# A Nanobody Against a Rosistilla BON Domain

The target was a BON domain protein from Rosistilla. Its binding site combined a helical surface bearing aromatic side chains with the neighboring loops.

Target sequence: MITETFATQIDNEPLQIRVDSVIRQHPHLRGMGIRPHAEGQNVVLSGTVRSYFIKQMAQEAVRSVPGADRVDNQIEVHW

Starting nanobody sequence: QVQLQESGGGLVQAGGSLRLSCAASGTTDRILEMGWYRQAPGKEREFVATINIRGDTDYADSVKGRFTISRDNAKNTVYLQMNSLKPEDTAVYYCAVIIKRRPPQMYWGQGTQVTVSS

On the target, the helix supplied Tyr52, Phe53, Lys55, Gln56 and Met57, and the loops supplied Pro27, His28, Arg50, Ser51 and Trp79. Numbering runs sequentially along each chain and follows no antibody scheme. All structures and binding outcomes were computed predictions, with nothing measured experimentally. Each variant was made by editing the parent sequence, meaning the best binder so far.

## CDR2, CDR3 and the target's aromatic surface

The first edit, p.Ile53Arg, replaced a CDR2 residue that had no lasting contact with the target. Judged against the parent sequence, it conferred diminished predicted binding and was dropped. The arginine found no partner either, while contacts elsewhere disappeared, including the salt bridge from binder Asp58 to target Arg50. Any effect was presumably indirect.

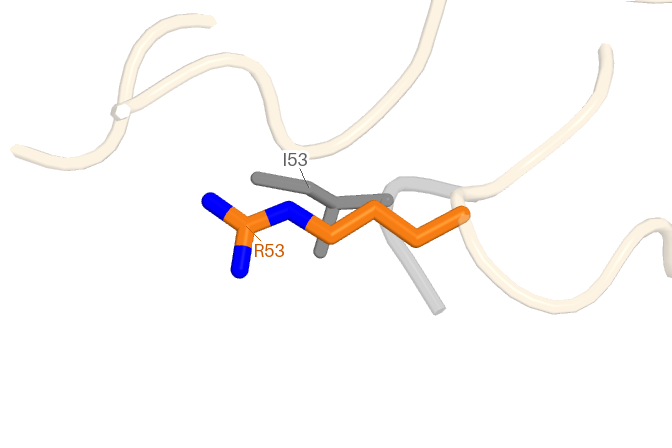
The p.Ile53Arg edit, old side chain in gray and new in orange; target residues, blue in close-ups, are too distant to appear here. Here and below, any dashes link polar atoms that lie close in one sampled model; the text follows the consensus of the predictions, so the two can differ.

The next variant combined p.Thr57His, p.Pro103Leu and p.Met106Phe. Binder Thr57 and Pro103 had grazed target Trp79 and Gln59, respectively, while binder Met106 lay against target Phe53, Gln56 and Met57. With these edits, modelled binding suffered, and the parent sequence stood. The new phenylalanine no longer reached target Met57, suggesting that flexible methionine followed the helix better, although the other edits may have contributed.

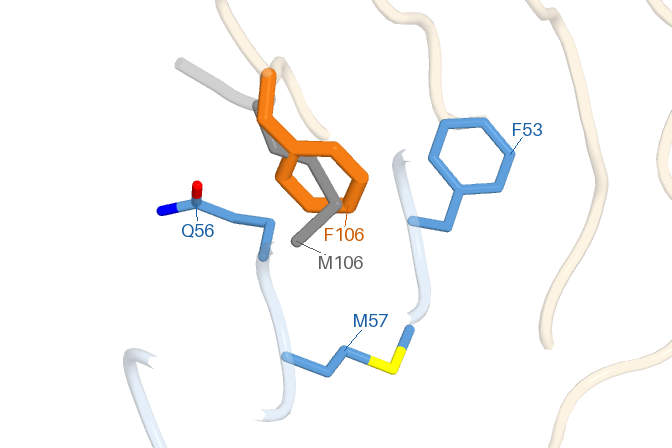
The p.Met106Phe edit beside target Phe53, Gln56 and Met57.

In CDR3, p.Gln105Ser shortened a side chain with no regular partner on the target. This form of the binder was predicted to grip about as tightly as the parent sequence and was not adopted. Serine also stayed clear of the target, which probably explained the indifference.

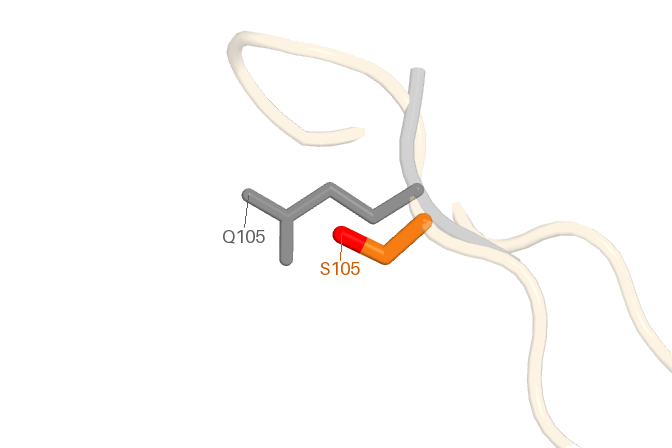
The p.Gln105Ser edit, with no target residue near enough to draw.

That edit returned alongside p.Asp58Lys and p.Ile98Val. Binder Asp58 had formed the salt bridge to target Arg50, and binder Ile98 had rested on target Tyr52, Phe53 and Gln56. Following these edits, the binder was expected to bind more tightly, and it became the parent sequence.

Binder Lys58 lay against target Arg50 and Trp79 and hydrogen-bonded to their backbones, perhaps offsetting its closeness to the arginine's like charge. Valine kept the isoleucine's partners, serine brushed target Gln56, and binder Glu33 gained packing against target Tyr52. The lysine offered a plausible explanation, but its contribution was not isolated.

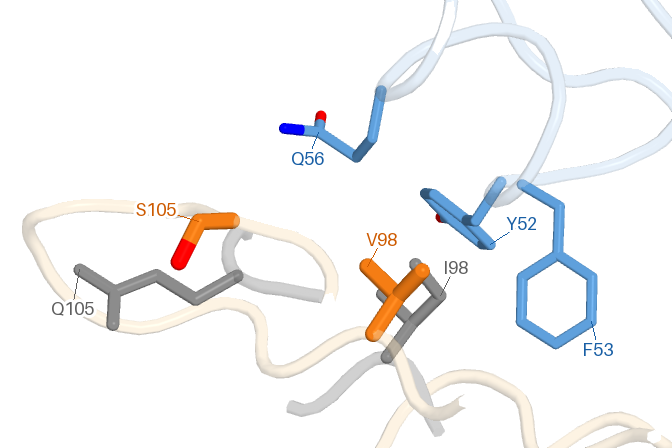
The p.Ile98Val and p.Gln105Ser edits with target Tyr52, Phe53 and Gln56.

## CDR1 and the edges of the interface

The edits p.Glu33Asn and p.Val97Phe came together. Binder Glu33 had hydrogen-bonded to target Ser51 and the Tyr52 backbone, nestling among those residues, Phe53 and Trp79; binder Val97 had only skimmed target Phe53. Judged against the parent sequence, the pair conferred greatly diminished predicted binding and was discarded. No reliable placement of the binder emerged. Shortening the glutamate could have broken its hydrogen bonds, or the added ring could have disturbed CDR3.

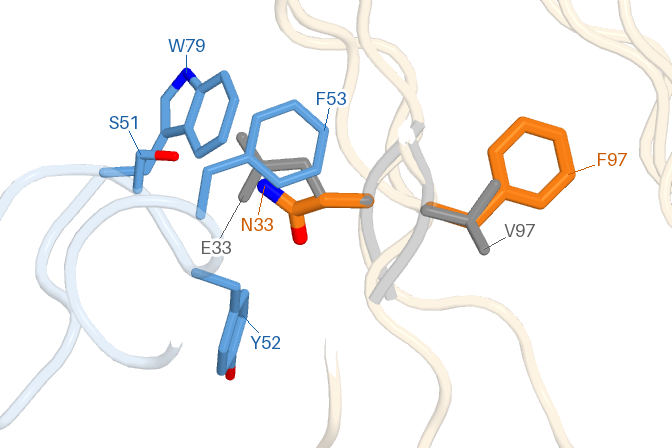
The p.Glu33Asn and p.Val97Phe edits, overlaid on the earlier pose, with target Ser51, Tyr52, Phe53 and Trp79.

Another variant paired p.Asp29Phe in CDR1 with p.Pro103Gly in CDR3, where neither residue of the parent sequence consistently touched the target. For this pair, predicted binding improved, and both edits were carried forward. Neither new residue engaged the target, but binder Pro104 now leaned on target Gln56. Glycine may have let the loop settle, though the contacts did not establish which edit mattered.

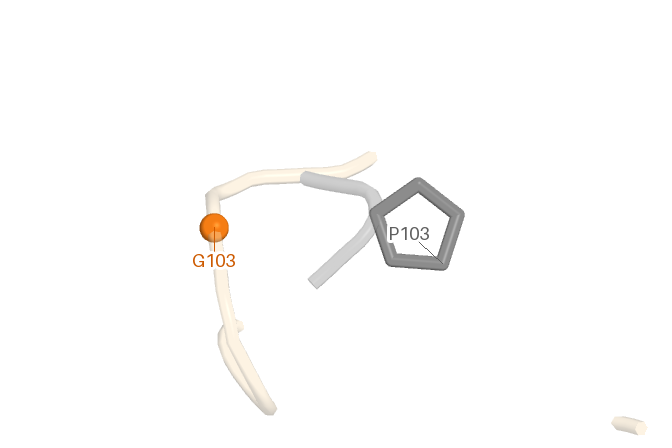
The p.Pro103Gly edit, with the old binder overlaid on the new pose and no target residue within drawing range.

In CDR2, p.Asp56Thr, p.Thr57Lys and p.Lys58Asp altered a stretch that lay along target Trp79 and bonded, through the lysine, to the backbones of target Arg50 and Trp79. This form was modelled as gripping far less tightly and was set aside. None of the new residues held contact, and the binder shifted, losing packing from its Tyr37 to target His28 and its Glu44 to target Pro27. Aspartate had made a salt bridge from position 58 in the starting design, so its detachment here probably depended on the surrounding changes.

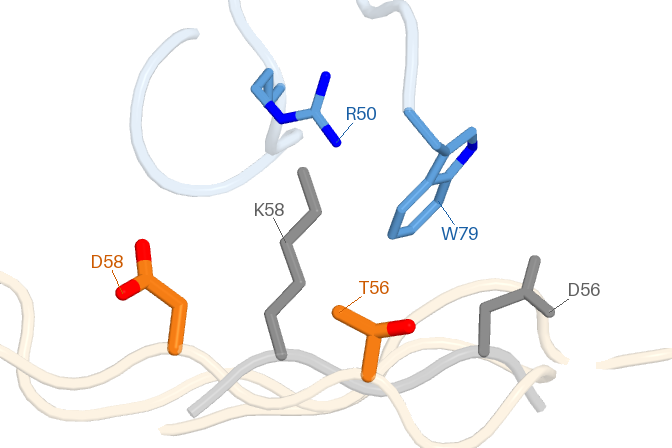
The p.Lys58Asp and p.Asp56Thr edits near target Arg50 and Trp79.

## Around target Phe53

The edits p.Gly35Trp and p.Met106Ser replaced a glycine that just reached target Phe53 and the methionine spanning target Phe53, Gln56 and Met57. Following them, the binder was expected to bind far less tightly, and the parent sequence was retained. The complex could not be modelled with confidence. Crowding by tryptophan and loss of the methionine's nonpolar surface were both plausible causes.

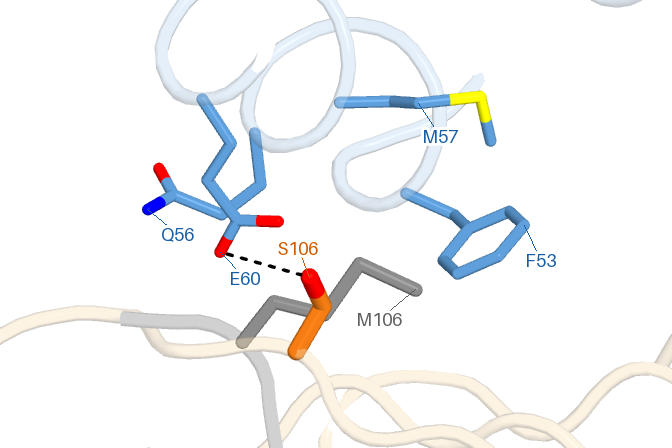
The p.Met106Ser edit with target Phe53, Gln56, Met57 and Glu60.

The same glycine beside target Phe53 was then changed alone, by p.Gly35Asn. Against the parent sequence, this conferred weaker computed binding and was not kept. Asparagine pressed against the ring, and binder Glu33 gained a hydrogen bond to the backbone of target Phe53 but lost both its packing there and its bond to target Ser51. Glycine apparently left room that the neighboring residues needed, so filling the space brought no benefit.

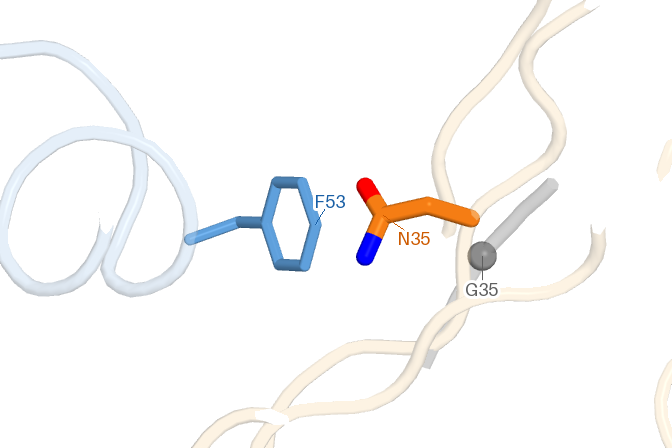
The p.Gly35Asn edit next to target Phe53.

A broader variant carried p.Leu32Glu, p.Ala96Trp and p.Pro104Tyr. The old residues had rested on target Tyr52, Phe53 and Gln56, respectively. With this combination, predicted binding suffered severely, and none of the edits was retained. Each replacement kept its partner, and binder Tyr104 added packing and a hydrogen bond to target Tyr52. However, binder Glu33 lost its bond to target Ser51, and binder Tyr37 left target His28 and Met57. Bulk at position 96 or charge at position 32 may have unsettled the fit.

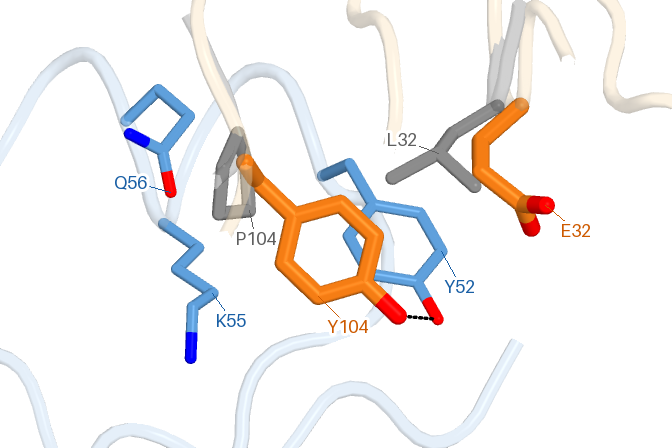
The p.Pro104Tyr and p.Leu32Glu edits with target Tyr52, Lys55 and Gln56.

## Target Tyr52 and its neighbors

The edits p.Leu32His, p.Asp56Asn and p.Ser105Gly changed residues that had, in turn, lain against target Tyr52, lain against target Trp79 and grazed target Gln56. This form was predicted to grip much less tightly and was dropped. The replacements kept those contacts, but binder Pro104 lost its packing and backbone hydrogen bond to target Gln56. Another glycine may have loosened CDR3 too much, or histidine may have suited the tyrosine less well than leucine.

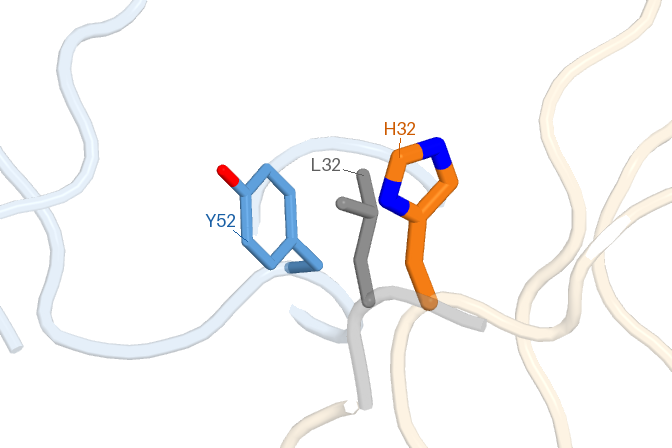
The p.Leu32His edit beside target Tyr52.

Next, p.Glu33Tyr and p.Ser105Leu replaced the glutamate bonded to target Ser51 and Tyr52 and the serine at the fringe of target Gln56. Following these edits, far weaker binding was expected, and the parent sequence stayed. No trustworthy pose was available to reveal new contacts. Tyrosine probably could not reproduce the carboxylate's hydrogen bonds in the same space, though the leucine's share was unknown.

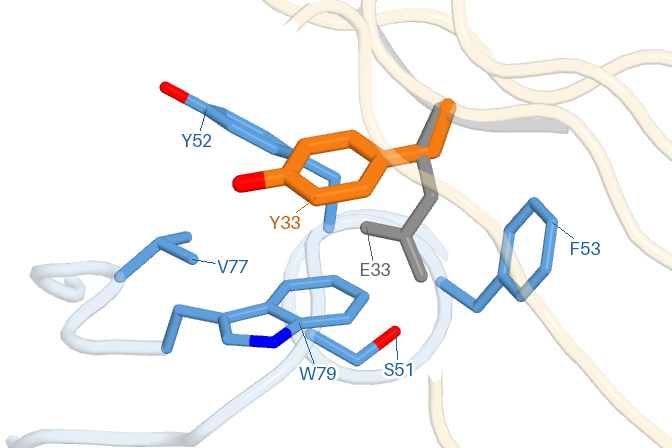
The p.Glu33Tyr edit, overlaid on the earlier pose, among target Ser51, Tyr52, Phe53, Val77 and Trp79.

The edits p.Leu32Phe, p.Asp56Tyr and p.Val97Ile enlarged residues that had touched target Tyr52, Trp79 and, lightly, Phe53. Judged against the parent sequence, they conferred sharply diminished modelled binding and were discarded. The binder's position was too uncertain to explain the result, although the added bulk might have hindered a close approach.

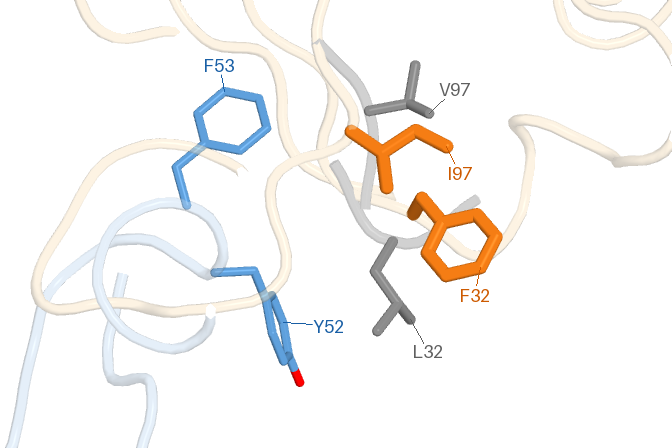
The p.Leu32Phe and p.Val97Ile edits, overlaid on the earlier pose, with target Tyr52 and Phe53.

Within CDR1, p.Glu33Tyr was combined with p.Gly35Trp, replacing the hydrogen-bonding glutamate and the glycine, both adjacent to target Phe53. Here computed binding suffered greatly, and neither edit was kept. Again no dependable arrangement emerged. Each edit had appeared in an earlier variant with the same outcome, consistent with little room for large rings here, but neither was examined alone.

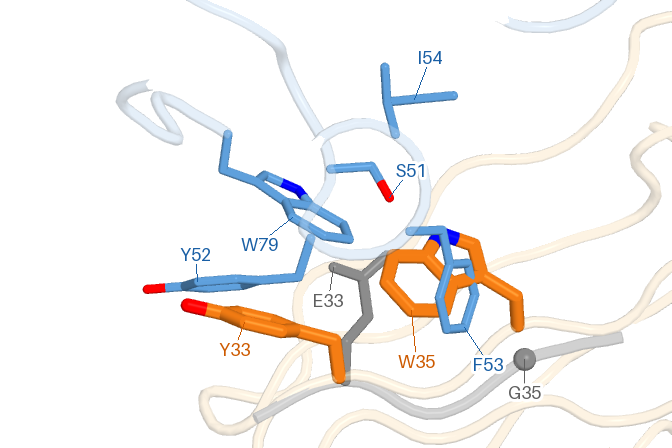
The p.Glu33Tyr and p.Gly35Trp edits, overlaid on the earlier pose, with target Ser51, Tyr52, Phe53, Ile54 and Trp79.

The single edit p.Pro104Leu replaced the proline that met target Gln56 through packing and a backbone hydrogen bond. The leucine form was predicted to grip more tightly and became the parent sequence. It preserved both interactions and extended to target Tyr52 and Lys55. The longer nonpolar side chain likely covered more of the aromatic ring and the lysine's hydrocarbon stem. Tyrosine at this position had also reached target Tyr52, but accompanying edits had obscured its effect.

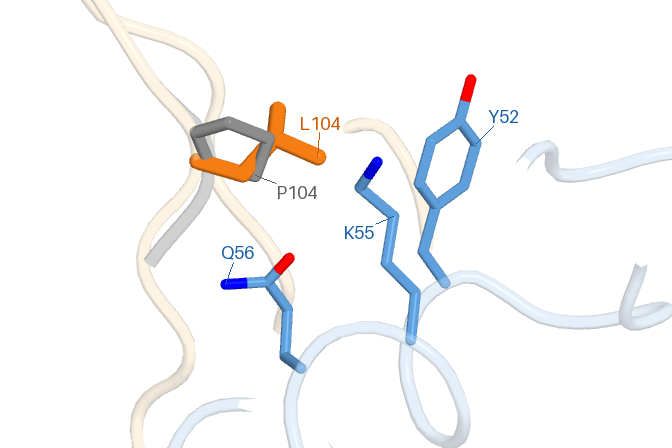
The p.Pro104Leu edit with target Tyr52, Lys55 and Gln56.

The edit p.Leu32Asp changed the CDR1 leucine resting on target Tyr52. Following it, the binder was expected to bind far less tightly, so leucine remained. Aspartate still touched the tyrosine, but binder Tyr37 parted from target Phe53, binder Val98 parted from target Gln56, and binder Lys58 lost its bond to the target Arg50 backbone. A short, charged group was probably a poor cover for the ring, in keeping with the earlier variant that placed glutamate here.

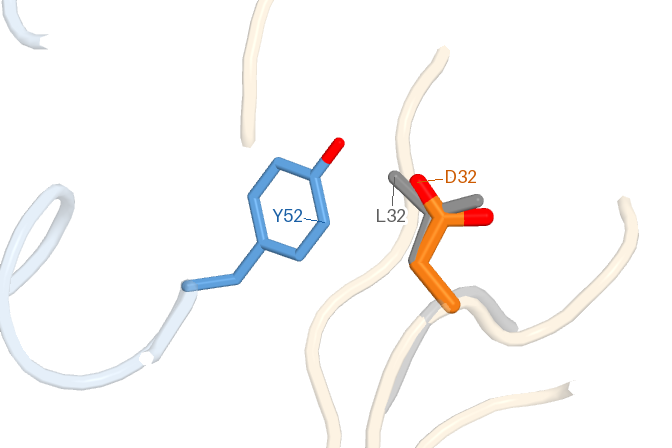
The p.Leu32Asp edit beside target Tyr52.

## The interface as a whole

The best design overall was the p.Pro104Leu variant, which also carried p.Asp29Phe, p.Asp58Lys, p.Ile98Val, p.Pro103Gly and p.Gln105Ser. Its predicted binding was far better than that of the starting nanobody, and its interface was modelled confidently.

Final sequence: QVQLQESGGGLVQAGGSLRLSCAASGTTFRILEMGWYRQAPGKEREFVATINIRGDTKYADSVKGRFTISRDNAKNTVYLQMNSLKPEDTAVYYCAVVIKRRGLSMYWGQGTQVTVSS

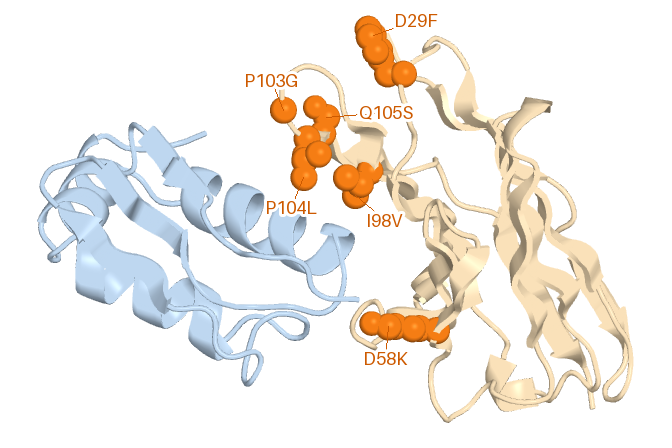
The final complex, with the target pale blue, the binder pale orange and side chains that differ from the start as orange spheres.

The predictions favored aliphatic side chains against the target helix: binder Leu32 and Leu104 at target Tyr52, and binder Ala96, Val98 and Met106 around target Phe53. The leucines had the clearest support, from single edits. In the binder framework, Tyr37 and Trp108 covered target Met57, while binder Glu44 and Arg45 met the target loop at Pro27 and His28.

The favored polar contacts ran from binder Glu33 to target Ser51 and the Tyr52 backbone, and from binder Lys58 to the backbones of target Arg50 and Trp79. Binder Thr50, Asn52 and Asp56 also lined that tryptophan. Binder Lys58, Val98, Phe29 and Gly103 were supported only in combinations.

The predictions argued most directly against aspartate at binder position 32 and against filling the space left by binder Gly35. Combined edits also cautioned against replacing binder Glu33 or Met106, rewriting the CDR2 stretch beside target Trp79, or crowding target Phe53 with large rings. Overall, they favored leaving room for the target's aromatic side chains, preserving the nearby hydrogen bonds and extending nonpolar contact at the edge of the site.